# Fitting a minibinder to a fungal peroxiredoxin

The surface this binder covered, on a thioredoxin-dependent peroxiredoxin from Agaricomycetes, ran along a helical face, across a hydrophobic patch where helices meet strands, and out to loops bearing charged side chains. The binder was a 64-residue, three-helix miniprotein.

Target sequence: MAPQHPLIDKPAPSFSIPDSNGELFRFPPEKEGKPVQKPIALFFYPESGTYGCTREACQFRDALVENDIYKRSDVLVVGVSSDPVEKQNAFVEKYKLSYPVLSDTDHAVHKAYQIGRGMLGLTDARITFVIDRNGIVK

Starting binder: NNIFYVLGPELALITLAGVNGFLSREETLRKIEKLRKIAEKHKDESPEDFKSMMENIEYSEKIV

This is the structural model for those sequences.
């Protein structure tokens, strides 16, 4: 089977990078100085505005509206790509995305999550991390 | 349209609900099986995406 990602069963690395409005987004998000205890889908995609990335982002948006179990579970979705803030803003506004979309222009977050720029060379990999409410990558 | 861009997010959210206890293991596996059947119907549309989806399904079934 495919090799396990090195972060499986480990705490999700924390980070702070700009959201689509240019405001620093702290991951995991905090409420009253404490990390939220919510299930999180953290998805990395190669480029905002491309067909596949748009379909993926819109499906997360639609699933959160259409399926009550995800509303009741209070799932947080967070998207990340290397696009600049302005491009993320246009992407979020055009497709009415309901969740944070973050700009990792220096690849610091991609590196912390060990996401390949290596063998591919041309684009960042597409990967989704499922992170439980205790902040552990599954 | 490539259905696998739809199936990926659905698998992630179903798995997340299962591993966090919002769905029982049995309910989670039933929902994953529905996604597997859809993927099989569309296998010939993108064999590479199908292969990746099946690997992700097998992983999700293991951890939920």
């Amino acid at each position: 089977m495919a090799p396990q990602h090195p972060l499986i069963d480990k705490p999700a690395p924390s980070f702070s990078i700009p959201d689509s409005n240019g405001e620093l987004f702290r991951f995991p998000p905090e409420k009253e100085g404490k990390p939220v205890q919510k299930p999180i889908a953290l998805f990395f995609y190669p480029e905002s505005g491309t067909y596949g990335c748009t379909r993926e982002a819109c499906q997360f948006r639609d699933a959160l509206v259409e399926n009550d179990i995800y509303k009741r579970s209070d799932v947080l979705v967070v998207g990340v790509s290397s696009d600049p803030v302005e491009k993320q803003n246009a992407f979020v506004e055009k497709y009415k995305l309901s969740y944070p979309v973050l700009s990792d222009t220096d690849h610091a977050v991609h590196k912390a999550y060990q996401i390949g720029r290596g063998m591919l060379g041309l684009t960042d990999a597409r990967i989704t991390f499922v992170i439980d409410r205790n902040g552990i990558v599954k | 349209n490539n259905i696998f861009y739809v199936l990926g997010p659905e698998l992630a959210l179903i798995t997340l609900a299962g591993v966090n206890g919002f769905l029982s293991r049995e309910e989670t596996l039933r929902k994953i099986e529905k996604l597997r059947k859809i993927a099989e119907k569309h296998k010939d549309e993108s064999p590479e995406d199908f292969k990746s989806m099946m690997e992700n399904i097998e992983y999700s079934e293991k951890i939920v």

All structures and outcomes here came from computational prediction, and none was tested experimentally.

At the start, the binder's first helix made most of the contacts, the loop after it lay against target I69 and S73, and the third helix reached target K138. Each new design was built from the best so far, the working design, and compared with it. Edits always refer to binder residues.

## The first helix and the N-terminus

L13V/I63E pushed predicted binding downward. Binder L13, in the first helix, had rested against target F60 and Y70, while I63, in the third, only grazed target K138. The variant could not be placed on the target with confidence. Valine may have been too short for the aromatic patch, but the new glutamate could also have contributed.

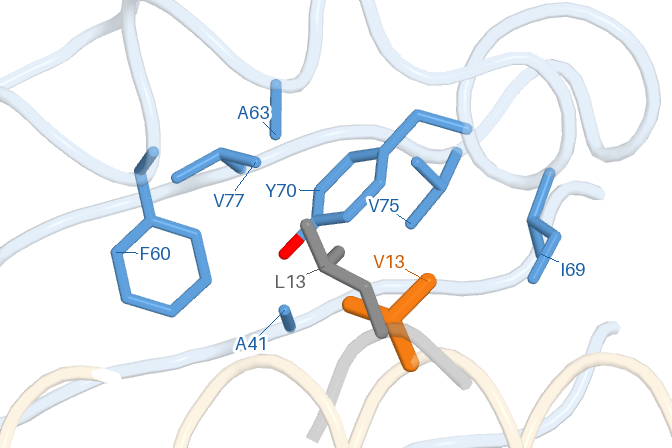
L13V near target F60 and Y70, with the old side chain in gray, the new one in orange and target residues in blue. Each close-up shows one of several predicted models, with close polar atoms joined by dashes; a bond that most other predictions lack is treated as absent in the text.

With N1D/A17M, predicted affinity improved greatly. At the binder's N-terminus, aspartate kept the hydrogen bond to target Y51 and added a salt bridge to R55. In the first helix, alanine had hardly reached target Y70, whereas methionine settled among P39, I69, Y70 and S73. A complementary charge and a better-filled hollow were both plausible gains, and this comparison could not separate them. The pair entered the working design.

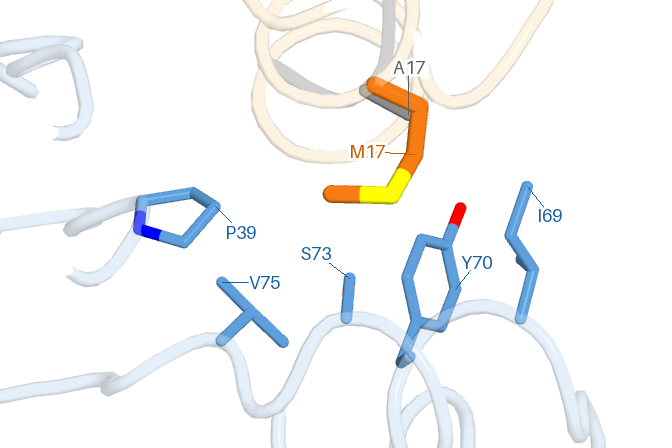
A17M among target P39, I69, Y70 and S73.

## The first helix and the loop beyond it

Bearing P9G/F22Y, the binder was predicted to hold the target less strongly. Proline in the first helix had fitted against target E56, Q59 and F60, but glycine only brushed the last two, and binder Y5 lost touch with target R55. In the loop, tyrosine met target I69 and S73 just as phenylalanine had. The loss of proline's ring therefore looked the likelier cause.

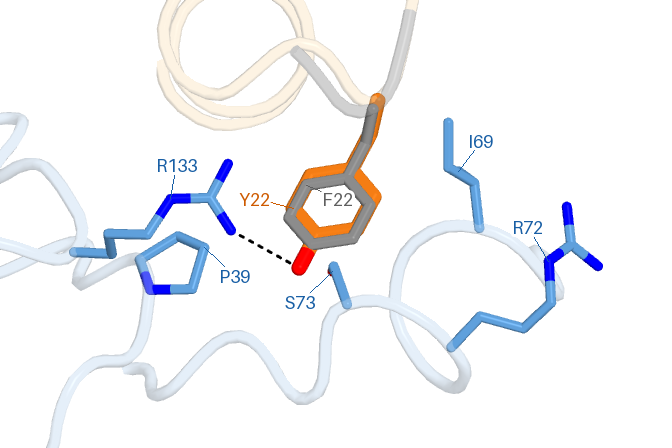
F22Y beside target I69, S73 and R133.

P9V/N20H sent modelled binding sharply downward. Besides replacing that proline again, it removed binder N20, which sat at the end of the first helix against target P39, D132 and R133 and hydrogen-bonded with both the backbone and side chain of R133. No reliable bound arrangement emerged. A bulkier histidine might not reproduce that geometry, and branched valine might fit differently from proline.

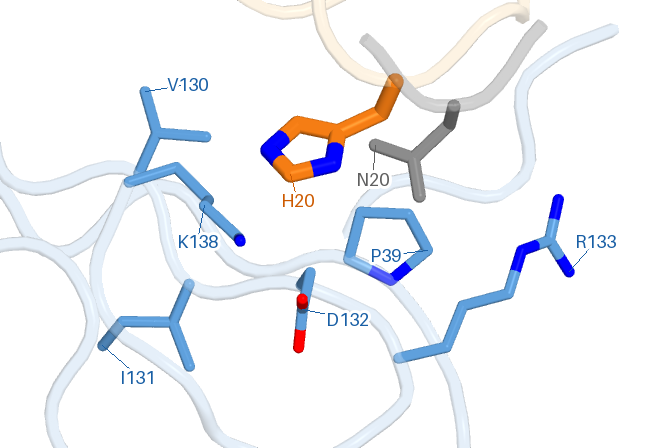
N20H near target P39, D132 and R133.

Predicted affinity also fell steeply with V6L/L13E/L23T. Binder V6 had touched target Q59, L13 had covered F60 and Y70, and L23 in the loop had leaned on I69. The variant's position on the target was too uncertain to read new contacts. Burying a carboxylate against aromatic rings is usually costly, which made L13E a natural suspect, though an unproven one.

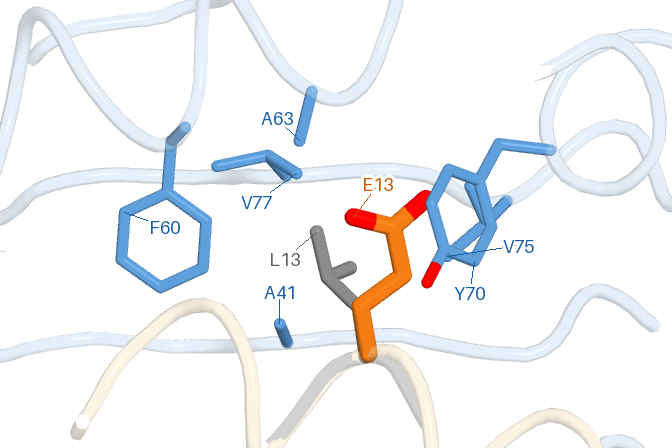
L13E near target F60 and Y70, with the variant laid onto the earlier design's pose.

Carrying Y5H/M17S, the binder was expected to bind far more weakly. Early in the first helix, histidine preserved tyrosine's contacts with target G52, R55 and R126. Serine, however, lost target P39 and only skimmed I69, Y70 and S73. A small polar side chain probably left methionine's hollow underfilled, although the smaller ring at binder position 5 may have mattered too.

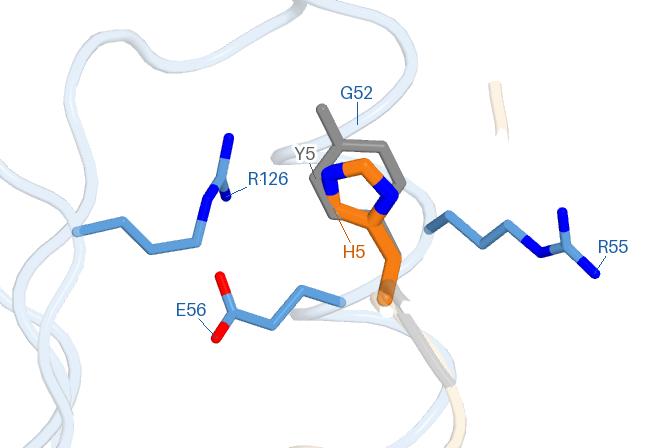
Y5H against target G52, R55 and R126.

F22W alone drove predicted binding far down. The larger ring in the binder's loop kept target S73 but traded I69 for P39. Meanwhile binder M17 lost its own contact with P39, and a new touch between binder A12 and target F60 did not compensate. Tryptophan seemed to intrude on methionine's space, a reminder that enlarging one side chain can unsettle its neighbour.

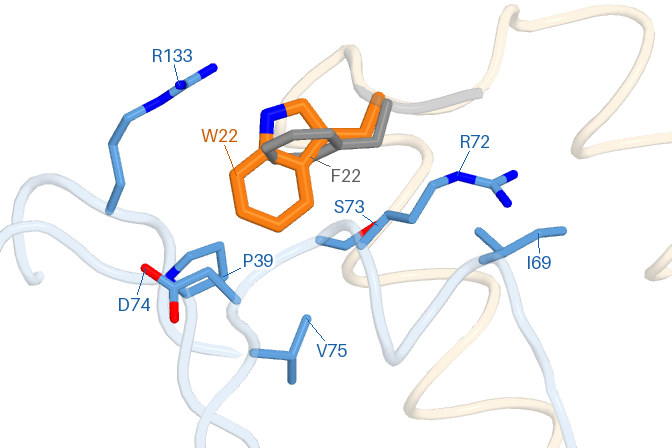
F22W near target P39, I69, S73 and R133.

For V6L/N20T/L23W, computed affinity was greatly diminished. Leucine added target R55 to the existing Q59 contact, and tryptophan stayed on I69. Threonine kept only target P39, giving up D132 and the hydrogen bonds with R133. Elsewhere, binder M17 slipped off target P39 and I69, and binder E10 switched its hydrogen bond from target Q59 to Y70. The first helix appeared to have shifted, though no single edit could be blamed.

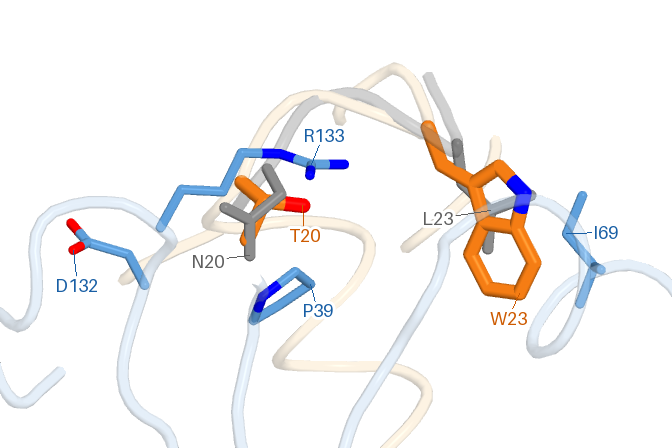
N20T and L23W with target P39, I69, D132 and R133.

## The flanks and ends of the first helix

With I14V, the binder's predicted grip was about the same. Isoleucine and valine both made only glancing contact with target Y70, so removing one carbon at this edge of the first helix apparently cost little. The working design kept isoleucine.

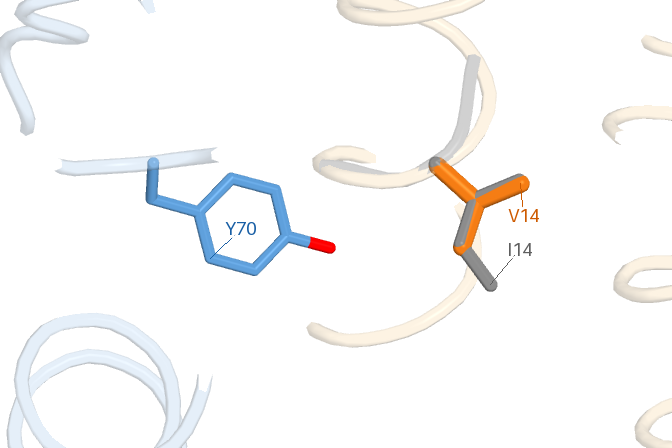
I14V beside target Y70.

A12E/N20D moved modelled binding downward, despite attractive new contacts. Alanine had sat loosely by target T128 and V130, and glutamate now hydrogen-bonded to T128. Aspartate formed a salt bridge with target R133 but lost asparagine's hydrogen bonds and its contact with D132. Binder Y5, M17 and Y59 also lost target R126, P39 and I8, respectively. Unlike asparagine, aspartate has no side-chain hydrogen bond donor, and the acidic D132 may have repelled it. Either edit could have been responsible.

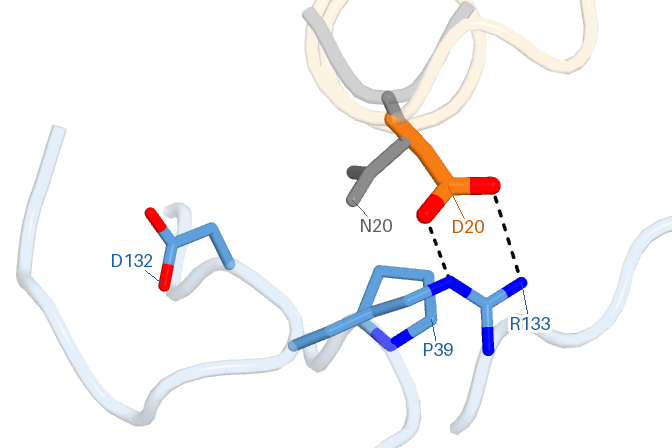
N20D near target P39, D132 and R133.

Predicted affinity declined with D1W/L16I as well. The N-terminal tryptophan still hydrogen-bonded to target Y51, but merely lay against R55 where aspartate had paired charges with it. Binder L16 had reached target P39, I40, A41 and V130, and isoleucine, which branches closer to the backbone, missed A41. Either the lost charge or the shallower fit could account for the drop.

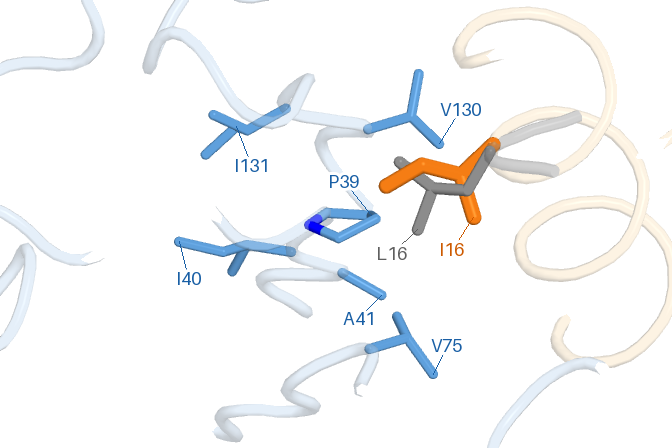
L16I near target P39, I40, A41 and V130.

## The third helix and the target's chain ends

Bearing Y59R, the binder was predicted to bind more strongly. In the third helix, arginine retained tyrosine's contact with target I8 and its hydrogen bond to the backbone of K138, while no longer nestling against that lysine. No new interaction appeared, so the contacts did not explain the gain. R59 joined the working design.

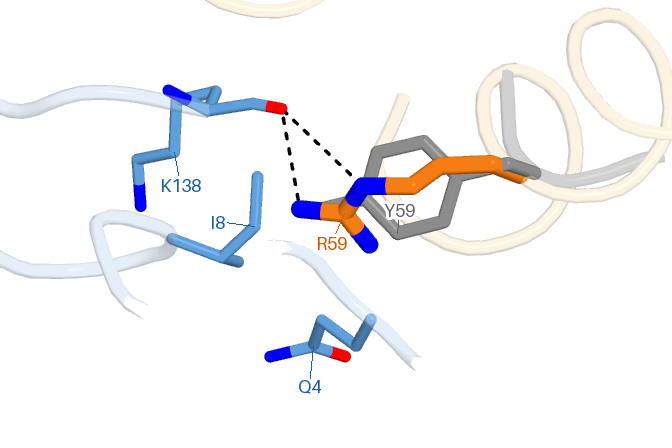
Y59R near target Q4, I8 and K138.

## The hollow beside target Y70

M17A pushed predicted binding steeply downward. Back at its starting identity, this binder position touched only target Y70, abandoning P39, I69 and S73, and binder N20 came away from target D132. Since D1 was still present, this design isolated the value of methionine and suggested that it had supplied much of the earlier gain from N1D/A17M.

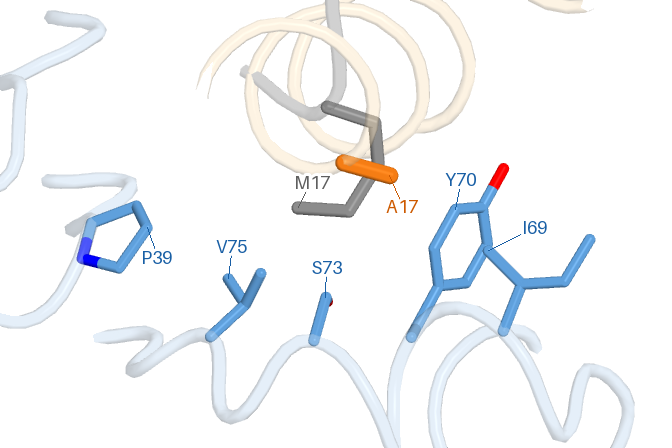
M17A among target P39, I69, Y70 and S73.

Under M17W, computed affinity was also much reduced. Tryptophan touched target I69 and Y70 and hydrogen-bonded to S73, but missed P39. Farther off, binder R59 lost its hydrogen bond to the backbone of target K138. Taken with alanine and serine, this suggested that the hollow needed both length and flexibility: small side chains could not span it, and a broad, rigid ring fitted poorly.

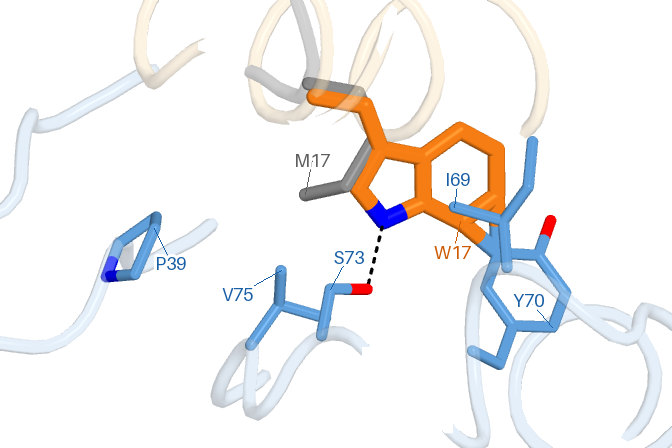
M17W among target P39, I69, Y70 and S73.

## The loop and the helical scaffold

With G8A/L23Y/T28A, the binder was expected to hold the target more tightly. Tyrosine in the loop lay against target I69, as leucine had. Binder positions 8 and 28, in the first and second helices, had no lasting target contact before or after. Alanine favors helices more than glycine or threonine does, so a steadier fold was one possible reason, but the contacts offered no answer and no edit was tested alone. All three were carried forward.

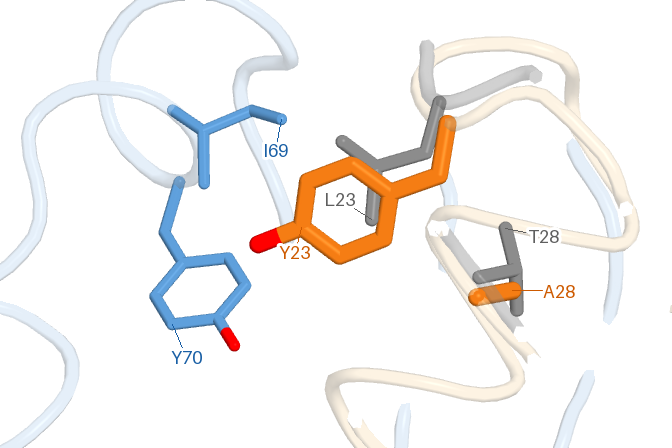
L23Y and T28A, shown with target I69 and Y70.

L13N/F22S/I63V sent predicted binding far downward. Binder L13 had covered target F60 and Y70, F22 now touched I69, S73 and R133, and I63 rested on K138. The variant found no convincing placement. Swapping two large hydrophobic side chains for small polar ones probably stripped away important packing. Every design that replaced L13 had lost its clear pose, although each carried other edits too.

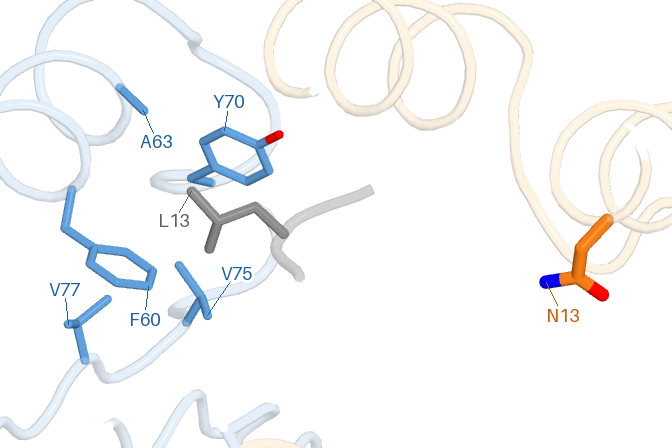
L13N near target F60 and Y70, with the variant laid onto the earlier design's pose.

F50Y left predicted affinity essentially unchanged. Neither ring made sustained contact with the target from this spot in the binder's third helix, and the extra hydroxyl seemed to be tolerated without benefit. The working design kept phenylalanine.

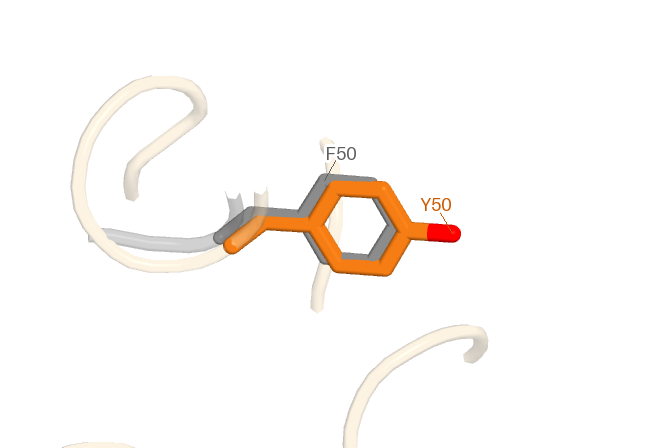
F50Y, with no target residue close enough to draw.

## What this target wants from a binder

The best design overall carried N1D/G8A/A17M/L23Y/T28A/Y59R. It was predicted to bind far better than the starting binder, with a confidently modelled interface.

Final binder: DNIFYVLAPELALITLMGVNGFYSREEALRKIEKLRKIAEKHKDESPEDFKSMMENIERSEKIV

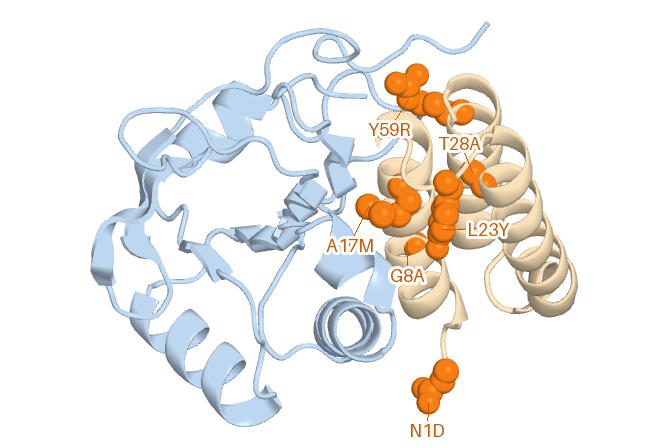
The final complex, with the target in pale blue, the binder in pale orange and side chains that differ from the start as orange spheres.

The predictions favored a helix laying well-fitted hydrophobic side chains across the target. The clearest preferences were for a long, flexible methionine at binder position 17, spanning target P39, I69, Y70 and S73, and for phenylalanine over tryptophan next door at 22. Designs with combined edits also pointed, less firmly, to leucine at 13 over target F60 and Y70, leucine at 16 reaching target A41, and proline at 9 against target E56, Q59 and F60.

Around that core, the favored design used a neutral amide, N20, to hydrogen-bond with target R133. Binder Y5 lay against target R55 and R126, and E10 hydrogen-bonded to target Q59. Binder D1 bonded to target Y51, though its salt bridge to R55 was absent from the final model. Arginine was preferred to tyrosine at binder position 59, while positions 14 and 50 tolerated conservative swaps.

The predictions argued against small or polar residues on the hydrophobic patch, tryptophan at binder positions 17 and 22, and giving up N20, even for a salt bridge. On this surface, an added contact tended not to pay when it came at the expense of those already in place.